A minibinder against an anti-sigma factor antagonist, swap by swap

The target was an anti-sigma factor antagonist from Amycolatopsis, possibly one domain of it: MAFDTEAAQPTPLAMTATEHPHDAITIEVAGDVDAATSPRLRARLRDLVESRPSAVVVDMTAVGFCDSSGLSVLVQLNRYCTESGIALSIRPSKVVRRAIELTGLLATLTMAD
The starting binder was an 81-residue minibinder: MTRRRARRVVAEIRALFRRWLDAPDGDPDAVLPELLPPDASPELRELAELEAEQLRRMGKDKAKRDRFIRGFDDIIDAVPD

Structure prediction before any mutation:
């Protein structure tokens, strides 16, 4: 797997980006998003959006844990994308969707199902 | 509206975890049921359970703890009034 270079952590996080037609990107995120891993997720997402794609899908269907630090990454990404004209959507796992619901972020984040 | 309720729940959970993290004898694995008030809403209980698993993993690392707590502030700021 050409882009899976971060698999050897105590709370592992794997990230794989795929480019699509019409200047769209999907980034697949697997593992735990918590205070230990969220800085790497934040940095990777920042790098991806610097090219100003037309759309980004953050695929979190393989994320089993997402705490407030992970939601913060999504919120900050959403602010940047809104300001930059990038269409952002989140494809959640059950855990991620419930965290977004419980925190009121359904009013802020766009879900891709 | 529903957004105002969600912001209140997040503010409540932030205050709960801040108090726990400041306690000198806190045990991450023992925290959650004992810290919730007896009248905690189902939403507060569920969010607290979701977040408590990550407290155990952070241990005593100050930077991770600060990111965890600051995350609630970012969420509160993102949910409109």
């Amino acid at each position: 797997m050409a882009f899976d270079t971060e698999a050897a952590q105590p709370t592992p996080l794997a990230m794989t980006a795929t480019e699509h037609p019409h200047d769209a990107i999907t980034i697949e995120v697997a593992g735990d998003v918590d205070a230990a891993t969220s800085p790497r997720l934040r940095a990777r997402l920042r790098d991806l959006v610097e090219s100003r794609p037309s759309a980004v899908v953050v695929d979190m269907t393989a994320v089993g844990f997402c705490d407030s630090s992970g939601l913060s990454v999504l919120v900050q990404l959403n602010r940047y994308c809104t300001e930059s004209g990038i269409a952002l959507s989140i494809r959640p796992s059950k855990v991620v969707r419930r965290a977004i619901e419980l925190t009121g972020l359904l009013a802020t984040l766009t879900m891709a199902d | 509206m529903t957004r105002r309720r969600a912001r209140r729940v997040v503010a409540e959970i932030r205050a709960l975890f801040r108090r726990w993290l400041d306690a000198p004898d806190g045990d991450p694995d023992a925290v959650l049921p004992e810290l919730l008030p007896p009248d905690a809403s189902p939403e507060l209980r569920e969010l607290a359970e979701l977040e408590a698993e990550q407290l155990r993993r952070m241990g005593k690392d100050k930077a991770k703890r600060d990111r965890f707590i600051r995350g609630f502030d970012d969420i509160i700021d993102a949910v409109p009034d």
Every structure and every effect below was computed, with effects judged by comparing a structure prediction model's scores for the interface, and nothing was measured.

The first round made three swaps in the starting binder: E51D, F72R and P80D. Honestly, the triple mutant looked like a large step backward in the predictions, so the start remained the running best. E51, in the binder's third helix, had lain against the target's D67 and S68, with its side chain hydrogen-bonded to the backbone of S68. F72, in the fourth helix, had covered S68, and P80, in the loop after it, had only grazed T108. The model could not place the mutant reliably, so its contacts can't be read. D51 kept the negative charge near the target's own acidic D67, which probably didn't help, but the three effects can't be separated.

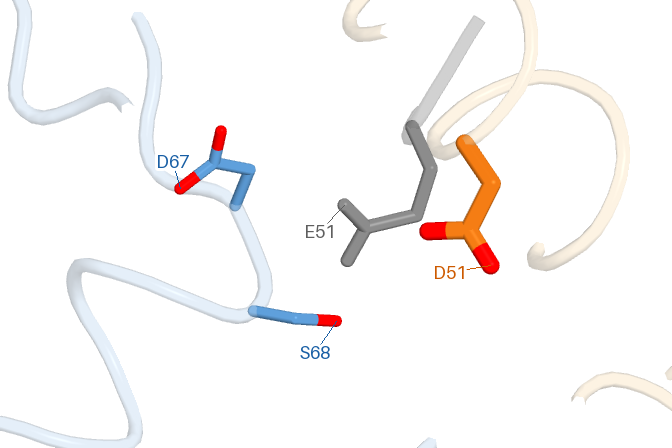
Close-up of E51D, with the old side chain in gray, the new one in orange and the target's D67 and S68 in blue. Only one of the repeated predictions is pictured each time, with dashes for its possible hydrogen bonds; the text follows the consensus of the predictions, so the two can differ.

The next round took F72 alone, as F72E. When F72E was introduced into the running best, predicted binding to the target was greatly weakened, and the swap was dropped. E72 still touched the target's S68 and even gained a hydrogen bond to it. Elsewhere, the binder's L47 lost its contact with T103, and E51 moved off D67. The likely reading is that one polar bond didn't repay the loss of a large aromatic side chain.

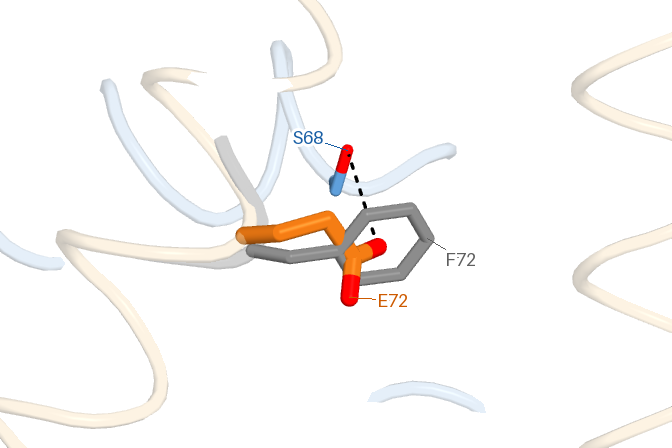
Close-up of F72E beside the target's S68.

V9M came next, in the binder's first helix. Status of V9M: predicted affinity improved over the running best, and M9 was carried forward. V9 had made no lasting contact with the target, whereas M9 just reached L102. L47 lost its touch on T103 here too, so the gain wasn't free. A longer nonpolar side chain extending toward a leucine is a plausible reason for the improvement.

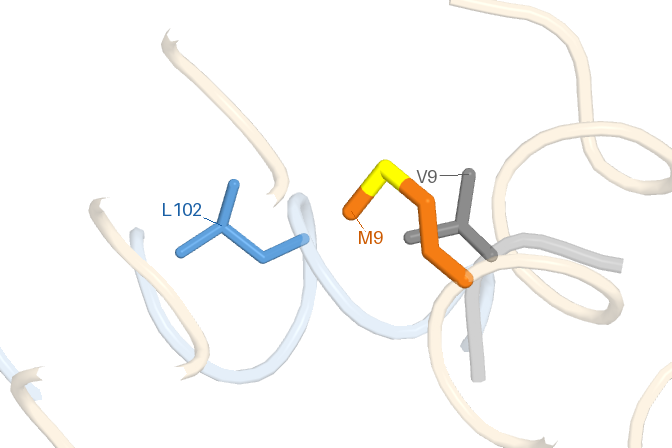
Close-up of V9M and the target's L102.

Another round combined V10I, R57M and F72I. Honestly, this mutant looked like a big step backward by prediction, and the running best stood. I10 kept V10's contact with the target's T103. R57, in the third helix, had formed salt bridges with D32 and D34 and lain against F65, but M57 only brushed D34. I72 had a weaker hold on S68 than F72 did. Losing a positive charge that faced two aspartates probably hurt, though the round can't say how much of the damage was due to R57M.

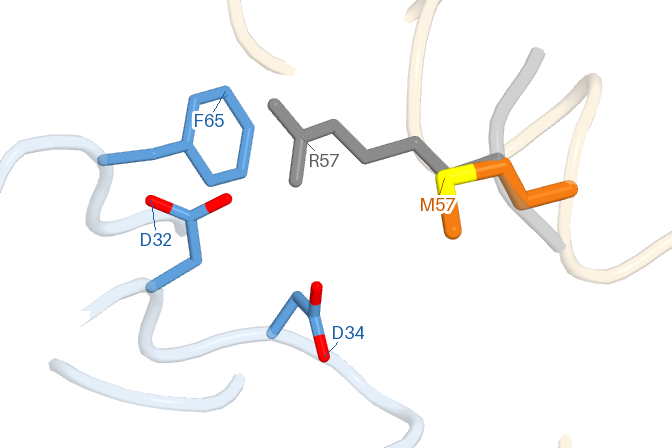
Close-up of R57M with the target's D32, D34 and F65.

Position 51 then came up alone, as E51Q. When E51Q was introduced into the running best, predicted binding was improved, and Q51 was kept. Q51 still lay against the target's D67 and held its side-chain hydrogen bond to the backbone of S68. The binder's F68 gained contacts with D67 and S68, while L50 lost A99 and Q54 lost D34. Glutamine is about the size of glutamate but neutral, so the gain plausibly came from removing a negative charge beside D67.

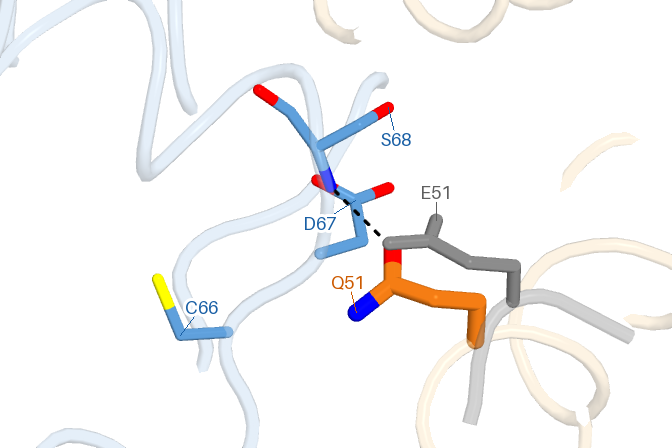
Close-up of E51Q near the target's C66, D67 and S68.

The following round joined Q54N, F72T and A78E. Status of the triple swap: predicted affinity was much diminished versus the running best, which stayed as it was. Q54 had touched the target's F65 and D67 and hydrogen-bonded to D67. F72 had covered S68. A78, near the end of the fourth helix, had sat against V75, with its backbone hydrogen-bonded to T108. The mutant had no trustworthy placement, so nothing can be said about its new contacts. The larger, charged E78 may have fitted poorly against V75, but any of the three could be to blame.

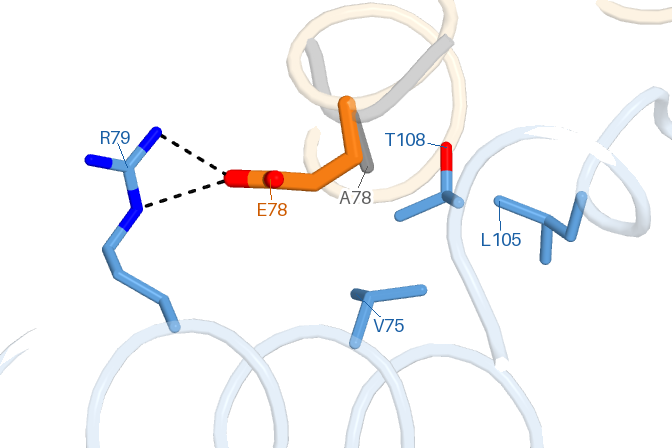
Close-up of A78E and the target's V75, R79, L105 and T108.

Q54F was tried by itself. Honestly, it looked like a wash in the predictions, and Q54 stayed. F54 gave up the hydrogen bond to the target's D67 and the contacts with F65 and D67, and rested on A35 instead. Q51 picked up a hydrogen bond to the backbone of C66. It seems that a nonpolar contact with A35 roughly made up for the lost polar one.

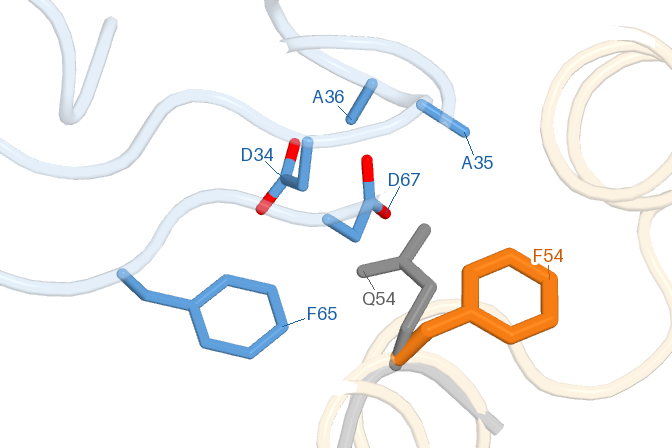
Close-up of Q54F among the target's D34, A35, A36, F65 and D67.

The next combination was M9L, L47I and Q54M. When these were introduced into the running best, predicted binding was greatly weakened, and none was kept. L9 made firmer contact with the target's L102 than M9 had, and M54 still lay against F65 and D67. I47, however, kept L102 but lost T103. E46 lost its contacts with R98 and L102, and Q51 lost its bond to the backbone of S68. Those losses fit the poor result, but they can't be pinned on one swap.

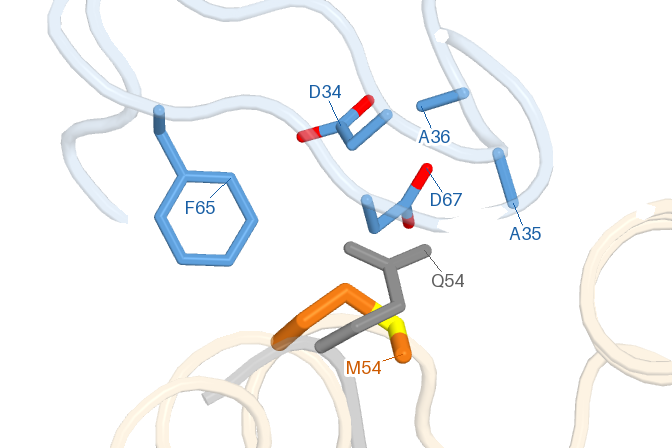
Close-up of Q54M beside the target's D34, A35, A36, F65 and D67.

L50W, in the middle of the third helix, was tested singly. Status of L50W: predicted affinity diminished versus the running best, so L50 remained. L50 had made only light contact with the target's F65, R98, A99 and L102. W50 touched far more, namely C66, D67, L71, A99 and T103, and hydrogen-bonded to the backbone of C66. Yet L47 lost both L102 and T103, and F68 lost S68. The bulky tryptophan probably gained its contacts at its neighbors' expense.

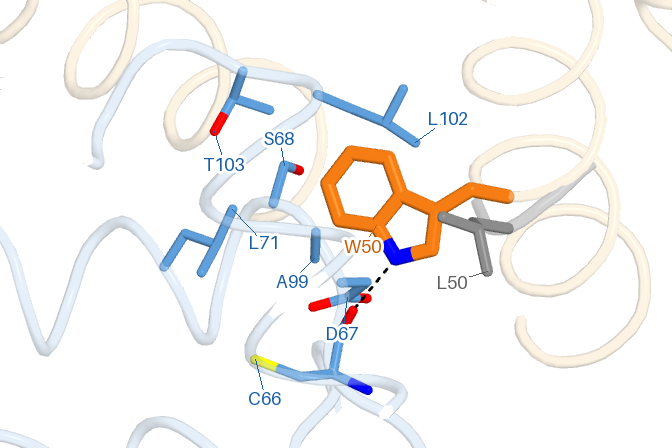
Close-up of L50W with the target's C66, D67, S68, L71, A99, L102 and T103.

R3L, E43G and F72H were then made together. Honestly, this mutant looked like a large step backward in the predictions, and the running best was unchanged. L3 still sat against the target's A107, as R3 had. G43, with no side chain to offer, touched L102 less than E43 did. H72 stayed against S68 and added a hydrogen bond to it, while F68 lost its contact there. These modest changes don't explain so large a drop.

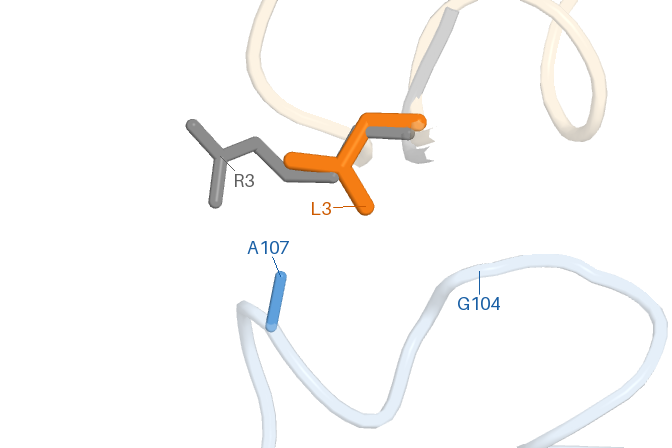
Close-up of R3L and the target's G104 and A107.

The next round brought I13L, Q54M and K64L. When the three were introduced into the running best, predicted binding was greatly improved, and all were carried forward. Neither I13 nor L13 made a lasting target contact. M54 lay against the target's D34, A35, F65 and D67, and L64, in the fourth helix, covered A35 and A36 just as K64 had. L50 gained R98 and A99, Q51 gained a bond to the backbone of C66, and F68 lost S68. Nonpolar side chains at 54 and 64 plausibly suit the alanines and F65, but the gain belongs to the set. M54 had also been part of a failed combination.

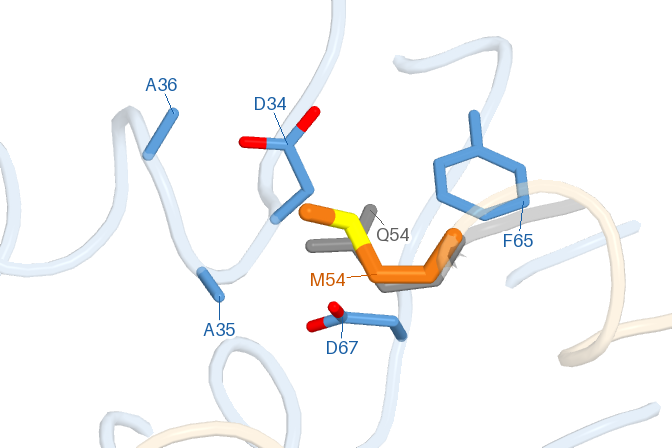
Close-up of Q54M with the target's D34, A35, A36, F65 and D67.

Position 9 returned as M9E. Status of M9E: predicted affinity diminished versus the running best, and M9 stayed. M9 had lain against the target's L102, while E9 made no lasting contact. F68 regained S68, but L50 lost A99. A charged side chain has little to gain beside a leucine, which probably accounts for the drop.

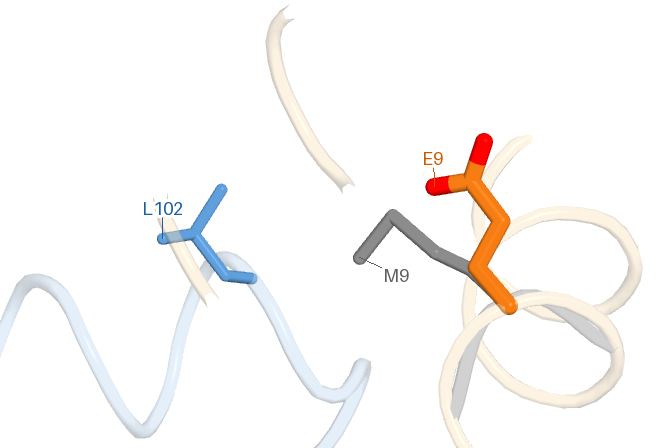
Close-up of M9E near the target's L102.

L64Q, R67I and F72W followed as a set. Honestly, this mutant looked like a severe step backward by prediction, and nothing was kept. Q64 still covered the target's A35 and A36, and W72 still covered S68. I67 kept A35 but lost P39, along with the side-chain hydrogen bond from R67 to the backbone of A35. F68 regained S68, while L50 lost A99 and V79 lost G104. The missing hydrogen bond may have contributed, but the swaps can't be told apart.

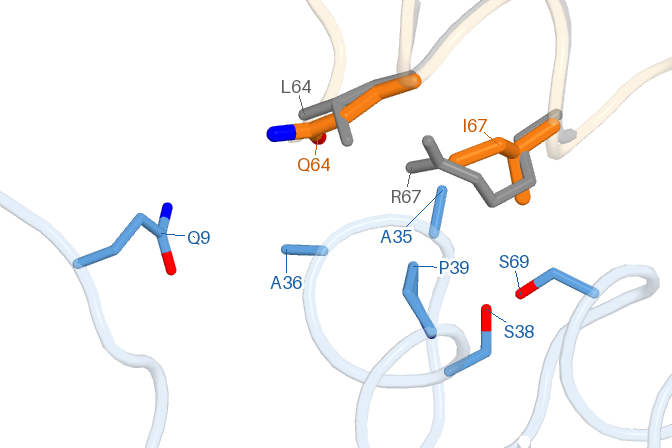
Close-up of R67I and L64Q with the target's Q9, A35, A36, S38, P39 and S69.

E46K, L64V and G71P were combined next. When they were introduced into the running best, predicted binding was greatly weakened, and all three were dropped. E46 had formed a salt bridge with the target's R98 and touched L102, L64 had covered A35 and A36, and G71 had lightly met S68, S69 and S72. The mutant's placement was too uncertain to read. Lysine would set a positive charge against R98, one plausible fault among three swaps.

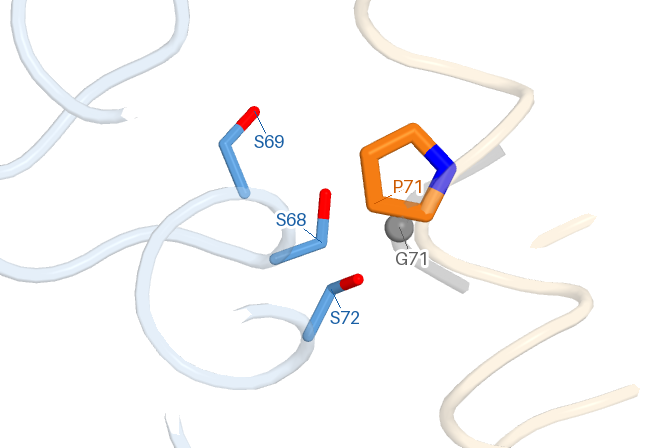
Close-up of G71P beside the target's S68, S69 and S72.

R57F tested that arginine alone. Status of R57F: predicted affinity was much diminished versus the running best, so R57 stayed. R57 had formed salt bridges with the target's D32 and D34 and lain against P10 and F65. No reliable arrangement was predicted for F57. Phenylalanine can touch F65 but can't pair with aspartates, so the lost charge is the likely cause.

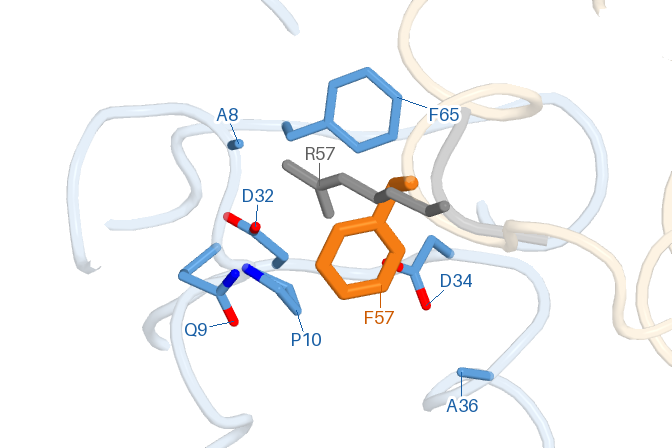
Close-up of R57F, laid onto the earlier design's pose, with the target's A8, Q9, P10, D32, D34, A36 and F65.

Q51N was also tried alone. Honestly, it looked like a wash in the predictions, and Q51 was retained. N51 kept its contact with the target's D67 and its bond to the backbone of S68, but lost the one to C66. A6 gained T103, and the backbone of R67 gained a hydrogen bond to S69. Asparagine is shorter but equally neutral, which fits the small effect.

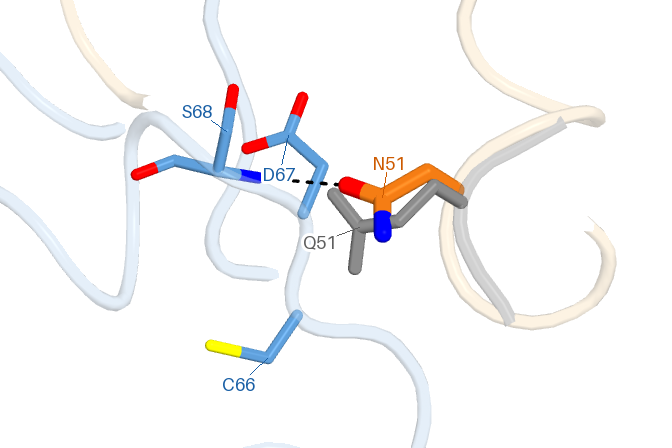
Close-up of Q51N and the target's C66, D67 and S68.

E53W, also in the third helix, was another single swap. When it was introduced into the running best, predicted binding was weakened, and E53 stayed. W53 kept E53's contact with the target's F65 and added A8, and R57 gained a contact with D32. On contacts alone this should have helped, so they don't explain the result.

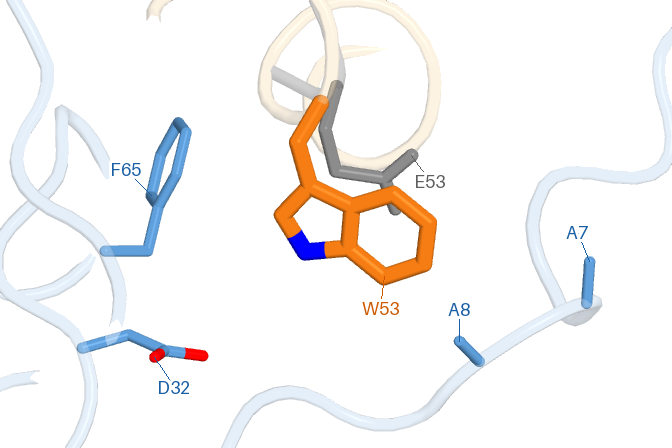
Close-up of E53W with the target's A7, A8, D32 and F65.

The best design overall was therefore the start plus V9M, E51Q, I13L, Q54M and K64L, with predicted binding far better than the start's: MTRRRARRMVAELRALFRRWLDAPDGDPDAVLPELLPPDASPELRELAELQAEMLRRMGKDKALRDRFIRGFDDIIDAVPD

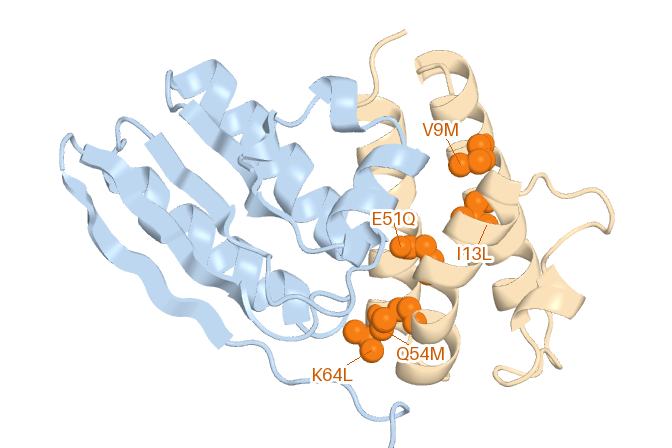
The whole final complex, with the target in pale blue, the binder in pale orange and the side chains that differ from the start as orange spheres.

What the predictions favor is a binder whose third and fourth helices carry most of the interface, with the first helix adding nonpolar contacts. The clearest needs are at F72 and R57. F72 should stay phenylalanine: glutamate alone was costly, and R, I, T, H and W all appeared in combinations that did badly. R57 should keep its positive charge for the target's D32 and D34, since phenylalanine failed alone and methionine failed in company.

Position 51, beside D67, favors a neutral amide. Glutamine beat glutamate, and asparagine did about as well as glutamine. Position 9 favors methionine near L102, and glutamate should be avoided there. Methionine at 54 and leucine at 64, near A35 and A36, are favored with less certainty, because they arrived together with I13L. L50 and E53 are better left alone than replaced by tryptophan, even though tryptophan touched more of the target. It also seems prudent to keep E46 opposite R98, R67 by A35, and G71 and A78 as they are, though their swaps were only ever tested in groups.